# A nanobody against a PqqD family protein

The nanobody covered a surface built mostly of β-strands on a PqqD family protein from Pseudomonas, where hydrophobic side chains and exposed backbone lay among polar and charged groups.

Target sequence: MSETTYHCDGRVAISVEPREMRMSHWLYAPKVVDQQRQQVLLDLSDSLWDLIATADETPDSIELMLRKYPGDRGSVMVSVGLDSGELRIGERRVDAGQLLAALDSTLN

Starting nanobody: QVQLVETGGGLVQPGGSLRLSCTASGFTFRGSFMNWVRQAPGKGLEWLSGIAGYSGYPYYADSVKGRFTISRDNAKNTLYLQMNSLQPDDTAVYFCARLAIIGSVDGADYWGQGTQVTVSS

Computed backbone of the complex, before any changes:
Amino acid sequence: MSETTYHCDGRVAISVEPREMRMSHWLYAPKVVDQQRQQVLLDLSDSLWDLIATADETPDSIELMLRKYPGDRGSVMVSVGLDSGELRIGERRVDAGQLLAALDSTLN
Amino acid sequence: QVQLVETGGGLVQPGGSLRLSCTASGFTFRGSFMNWVRQAPGKGLEWLSGIAGYSGYPYYADSVKGRFTISRDNAKNTLYLQMNSLQPDDTAVYFCARLAIIGSVDGADYWGQGTQVTVSS
């Protein structure tokens, strides 16, 4: 059952579809939509990247705290710029179509 | 406008139990990484436990694993810590916090004022 949370004064919708992995572990891979532009900014919904939490929000950005299942305690922060559509892992710019590969590369 | 208010602290005998609560306002609680941190007298901050914003997956420091249980009620914007088998060295001020790093107090951006827990015979 998908769930949606709203951020950045309602401009951003984050949808998660919970998938049961093993035992009591549920994976919440996110899809992020700019509702003002009706544009998908980020879609990890088929991946193993779990949305641990949202973090800092501004009127033009939101940070996502992600962790790949199954894994150790490490997390990765992704910044989403709303007006620009820019995705960043730390200071690294990443195209939306390459986001999953870029996230997977942080595990090395 | 962000507020985190801890309640439920008090005096308890060794081996006893307490349940702490933290009521949040001023931010979107559903989706935040919520945590408990403590500070014993004369000591630094110690991260104890965190709970993922979406899955509710719990994380624990080794020092409390098996004795403490973190939970949340998103409908009430409330974070909980069930503490069992309390010992004198669990005596501390307990803080509710929002963190951006699992297991590290350096990633905290919101803090409560804390609630005192004293374990003594």

All structures and binding outcomes here were predicted from modeled interfaces, not measured. Numbering is sequential along each chain, not by antibody convention.

Initially, binder G31 and G53 made backbone hydrogen bonds to target T54 and I52, respectively, while binder F33 and Y54 supplied aromatic packing. Each trial modified the best design so far, the template, which changed only where stated.

## Trial 1: S55R and R98K

Per the model, S55R with R98K probably lowered affinity sharply. In CDR2, S55 had rested against target Y28, while R98 in CDR3 had grazed target A55 and D56. The variant could not be placed reliably, leaving the cause unresolved.

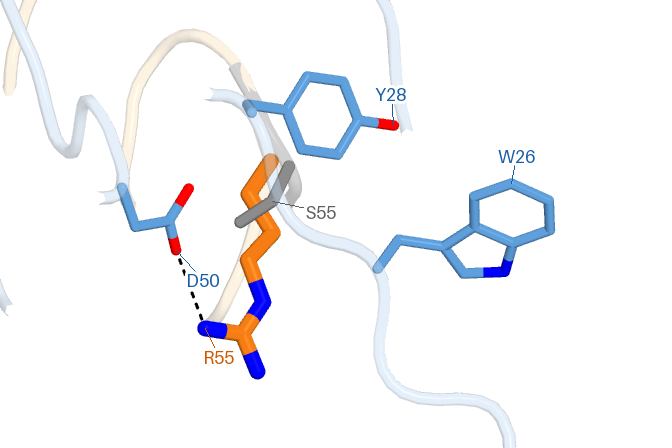
S55R is shown near target W26, Y28 and D50, with the old side chain gray, the new one orange and target residues blue. These views use one predicted model apiece and draw its polar contacts as dashes; only those that persist from model to model count as bonds in the text.

## Trial 2: R30E and I101L

Against the template, the R30E and I101L variant was predicted to bind far more weakly. R30 in CDR1 had formed a salt bridge with target E3, and I101 in CDR3 had brushed target M65. No dependable pose emerged, but glutamate may have turned attraction into repulsion.

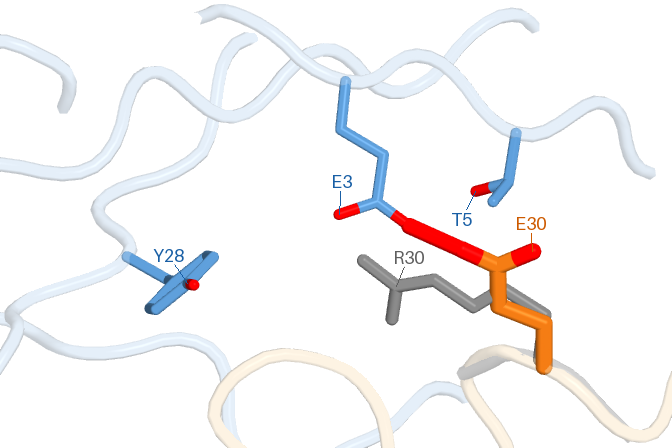
R30E is shown with target E3, T5 and Y28.

## Trial 3: A52S and Y54F

There was reason to expect that A52S with Y54F left binding about the same. In CDR2, serine kept alanine's contact with target I52 and added a hydrogen bond to its backbone. Phenylalanine lost tyrosine's hydrogen bond to target T5 but still lay against Y28, L51 and A53.

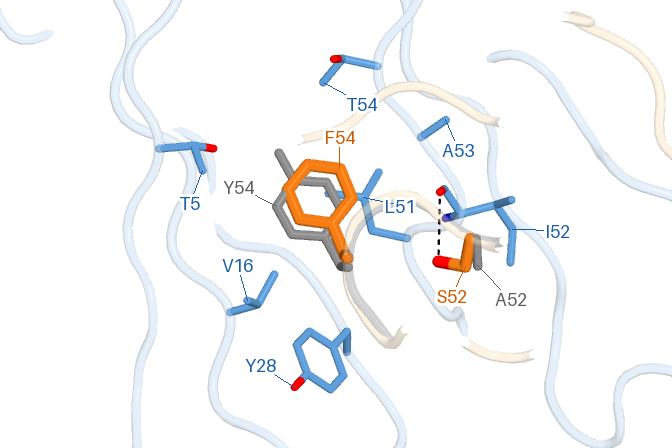
Y54F and A52S are shown with target T5, Y28, L51 and I52.

## Trial 4: Y59P, A100G and I101D

Carrying Y59P, A100G and I101D, the binder formed a far weaker predicted interaction. Y59 in CDR2 had packed against and hydrogen-bonded to target R67, while both CDR3 residues had skimmed target M65. With no credible pose, losing the ring and placing charge near methionine remained only possible explanations.

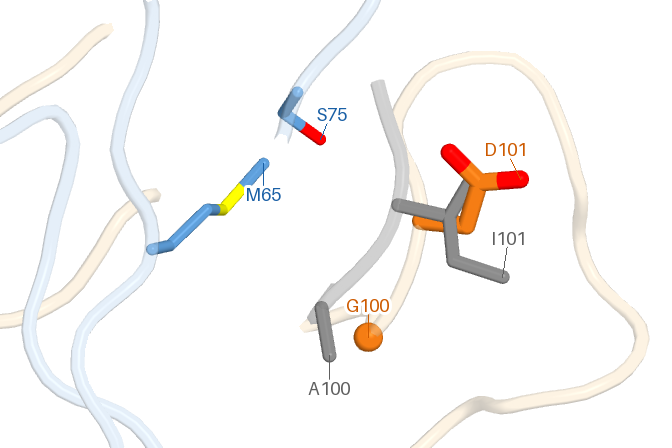
I101D and A100G are overlaid on the template's pose beside target M65 and S75.

## Trial 5: R30H and Y54F

Per the model, R30H with Y54F probably left affinity unaltered. Histidine replaced the salt bridge to target E3 with a hydrogen bond, and phenylalanine retained most of tyrosine's packing. Neither that salt bridge nor the tyrosine hydroxyl appeared essential.

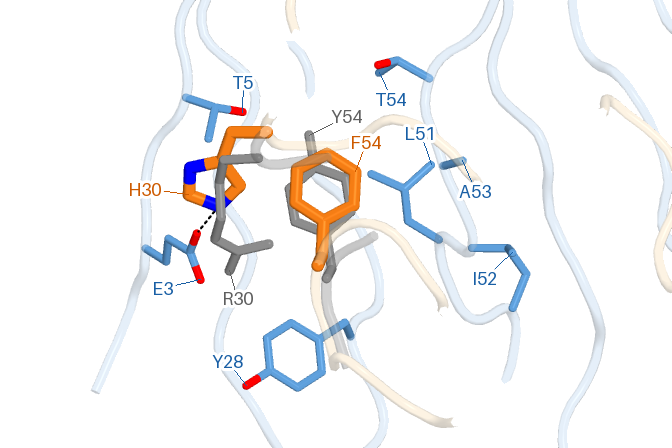
Y54F and R30H are shown with target E3, T5, Y28 and L51.

## Trial 6: G31H and Y54F

Compared with the template, the G31H and Y54F variant was predicted to bind tighter, and both replacements were carried forward. Histidine preserved the backbone bond to target T54 and reached T5 and H7, surface that glycine had no side chain to cover. F54 packed as in trial 5, which suggested a role for the histidine, although it was never added alone.

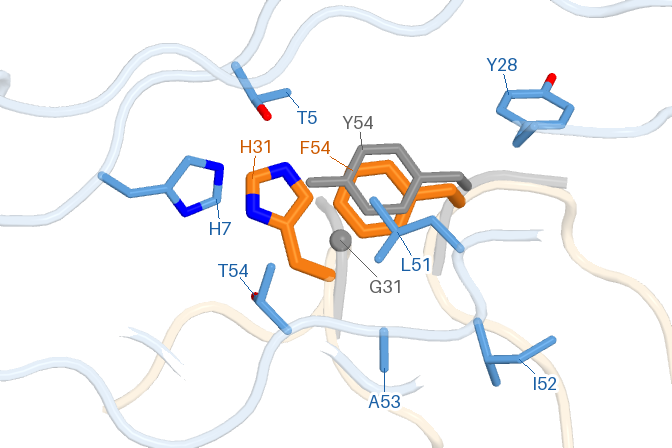
Y54F and G31H are shown with target T5, H7, Y28 and T54.

## Trial 7: F54M and A100S

F54M with A100S was expected to weaken binding. Methionine held target Y28 and L51 but lost T5, A53 and T54, while binder S100 gained a backbone hydrogen bond to target S75. A flexible chain seemed to cover this patch less well than a flat ring.

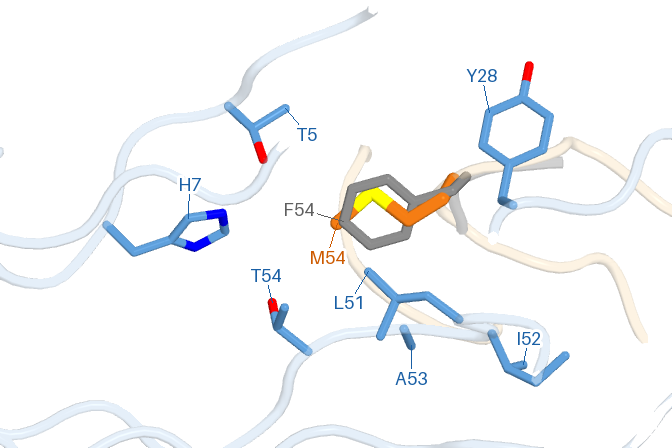
F54M is shown with target T5, Y28, L51, A53 and T54.

## Trial 8: H31R, F54Y and A100S

With H31R, F54Y and A100S, the binder formed a weaker modeled interaction. Arginine kept histidine's contacts and bonded to the backbone of target Y6, tyrosine regained its bond to target T5, and serine remained peripheral. These contacts did not explain the decline.

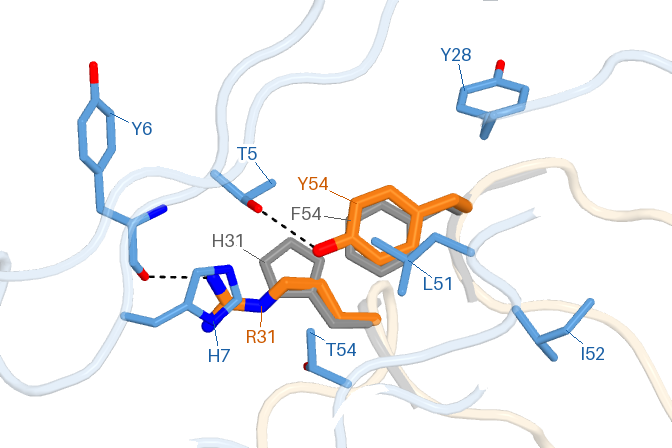
F54Y and H31R are shown with target T5, Y6, H7 and Y28.

## Trial 9: F33V and F54L

Per the model, F33V with F54L probably lowered affinity greatly. F33 in CDR1 had covered target I52 and M65, and binder F54 the patch around target Y28 and L51. No reliable pose was found; smaller aliphatic groups may have been unable to span these surfaces.

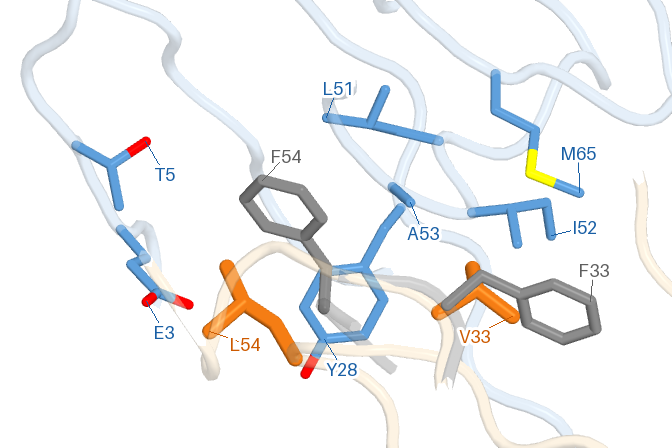
F54L and F33V are overlaid on the template's pose beside target Y28, L51, I52 and M65.

## Trial 10: G53F and Y110E

Relative to the template, the G53F and Y110E variant was predicted to bind far more weakly. The new ring reached target T5, H7, I52 and A53, but the binder shifted, perhaps to accommodate it. Binder H31 lost target T5, and binder F54 lost target A53 and T54 while gaining V16. CDR3 position 110 made no lasting contact in either form.

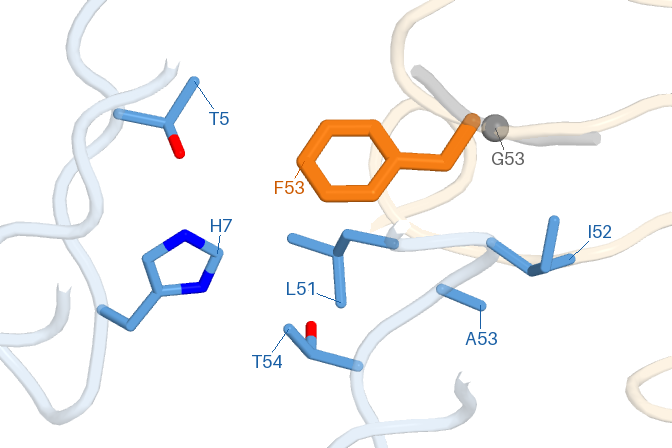
G53F is shown with target T5, H7, I52 and A53.

## Trial 11: G53A and I101A

There was reason to expect much stronger binding from G53A with I101A, and this variant became the template. Binder A53 kept the backbone bond to target I52 and settled against target A53, while binder A101 remained peripheral. Binder H31 traded packing against target T5 for hydrogen bonds to H7 and E57. Binder F54 also reached target H7, although binder I102 lost target M65 and S75. The added methyl may have improved the fit, but neither replacement was isolated.

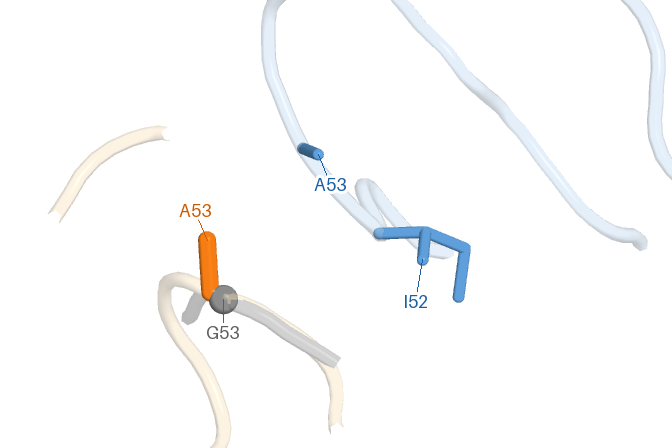
G53A is shown with target I52 and A53.

## Trial 12: A100L, D106G and G107S

Carrying A100L, D106G and G107S, the binder formed a stronger predicted interaction, and all three entered the template. Leucine lay against target M77, a hydrophobic partner that alanine had only grazed. Binder I102 gained packing and a backbone hydrogen bond with target S75, while binder Y59 lost target I52. Positions 106 and 107 made no stable contact but might have influenced CDR3's shape.

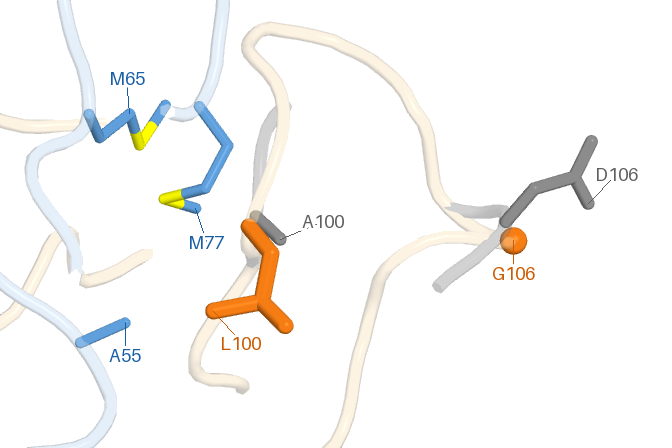
A100L and D106G are shown with target A55, M65 and M77.

## Trial 13: H31N and A53G

Per the model, H31N with A53G probably lowered affinity. Both backbone bonds survived, but asparagine lost target H7 and E57, and glycine lost target A53. Backbone pairing apparently could not make up for the missing side-chain contacts.

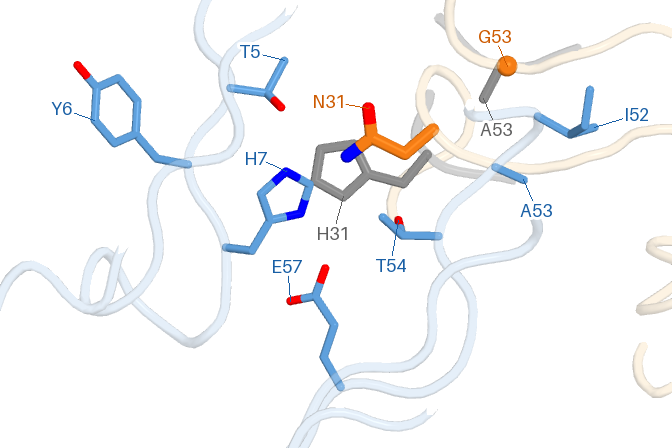
H31N and A53G are shown with target H7, I52, A53, T54 and E57.

## Trial 14: F33S and S55V

Against the template, the F33S and S55V variant was predicted to bind far more weakly. Binder F33 had covered target I52 and M65, and binder S55 had met target Y28. The pose was uncertain, but small, polar serine seemed a poor substitute for a ring on hydrophobic surface.

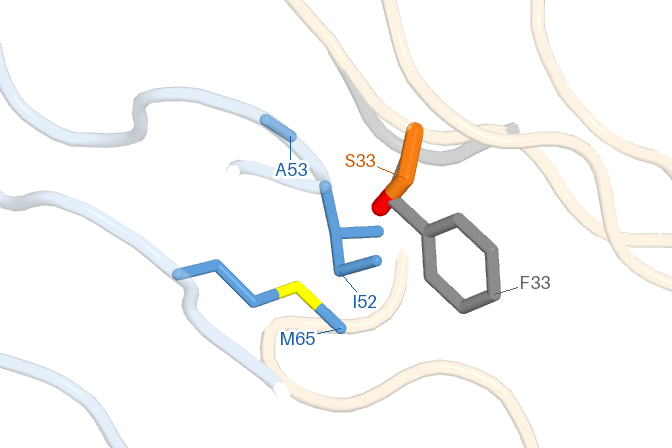
F33S is overlaid on the template's pose beside target I52, A53 and M65.

## Trial 15: A53Y and F54M

A53Y with F54M was expected to make binding weaker. Tyrosine packed broadly and hydrogen-bonded to target T5 and H7, whereas methionine gained target V16 but surrendered H7, L51, A53 and T54. A ring at binder position 53 apparently did not substitute for one at 54.

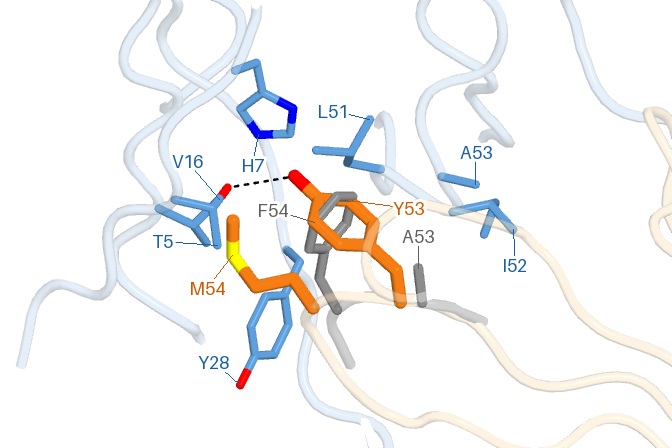
F54M and A53Y are shown with target T5, H7, V16, Y28 and L51.

## Trial 16: H31R and I102P

With H31R and I102P, the binder formed a far weaker modeled interaction. Histidine had bonded to target H7 and E57; isoleucine had touched target I52, R67 and S75, with a backbone hydrogen bond to S75. No trustworthy pose resulted. Proline might have distorted CDR3, and arginine might have fitted poorly.

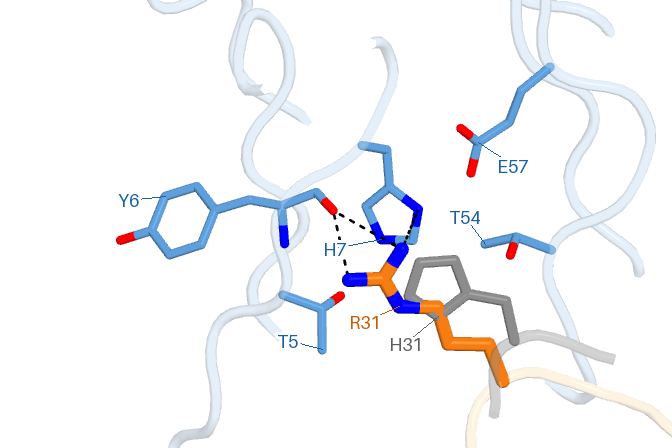
H31R is shown with target H7, T54 and E57.

## Trial 17: H31Q and S32V

Per the model, H31Q with S32V probably lowered affinity steeply. Glutamine bonded to target T54 and E57 but no longer to H7, and valine, like serine, hardly touched the target. Binder F54 lost target T5 and H7, and binder I102 lost target I52, suggesting a disturbance beyond CDR1.

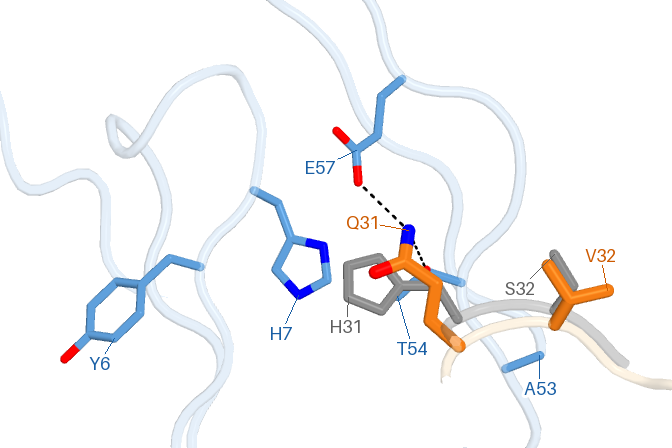
H31Q and S32V are shown with target H7, A53, T54 and E57.

## Trial 18: A53G, F54Y and A101I

Compared with the template, the A53G, F54Y and A101I variant was predicted to bind far more weakly. Glycine lost target A53, and isoleucine stayed peripheral. Binder H31 returned to target T5, giving up its bonds to H7 and E57. Tyrosine's new bonds to target T5 and H7 apparently did not compensate for reversing trial 11.

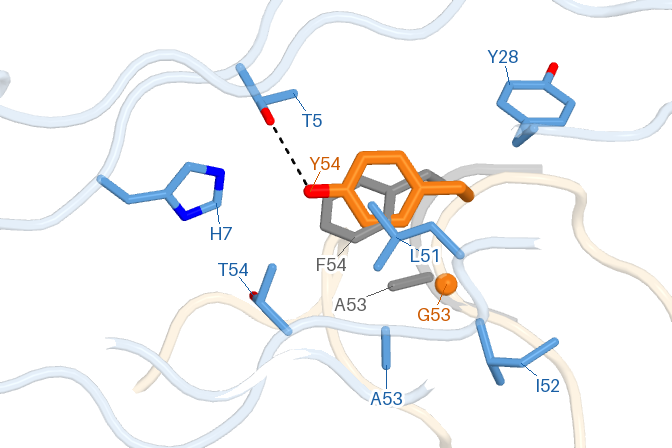
F54Y and A53G are shown with target T5, H7, I52 and A53.

## What the target asked of a binder

The best design came from trial 12 and was predicted to bind far more strongly than the start, through a confidently modeled interface. It carried G31H, G53A, Y54F, A100L, I101A, D106G and G107S.

Final nanobody: QVQLVETGGGLVQPGGSLRLSCTASGFTFRHSFMNWVRQAPGKGLEWLSGIAAFSGYPYYADSVKGRFTISRDNAKNTLYLQMNSLQPDDTAVYFCARLLAIGSVGSADYWGQGTQVTVSS

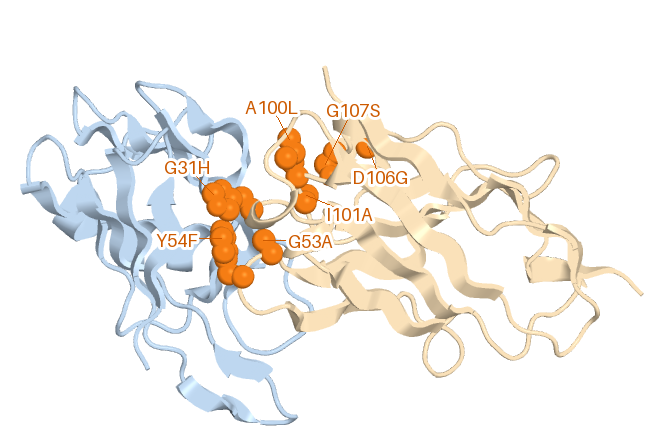
The final complex is shown with the target pale blue, the binder pale orange and side chains differing from the start as orange spheres.

The predictions favored backbone pairing from binder positions 31 and 53 to target T54 and I52, supported by histidine at 31, bonding to target H7 and E57, and a small alanine at 53. They favored phenylalanine at 33, over target I52 and M65, and at 54, against target Y28 and L51. In CDR3, hydrophobic L100 and I102 met target M77 and I52, respectively, with alanine between them. Binder Y57 and Y59 covered target H25 and R67, and binder R98 formed a salt bridge with target D56, although the like charge of binder D109 remained nearby.

The predictions disfavored variants that removed the ring at 33 or 54, put bulk at 53, replaced H31, or introduced proline at 59 or 102. Because replacements always came in groups, these preferences remained inferences. Extra hydrogen bonds alone were no dependable sign of tighter predicted binding.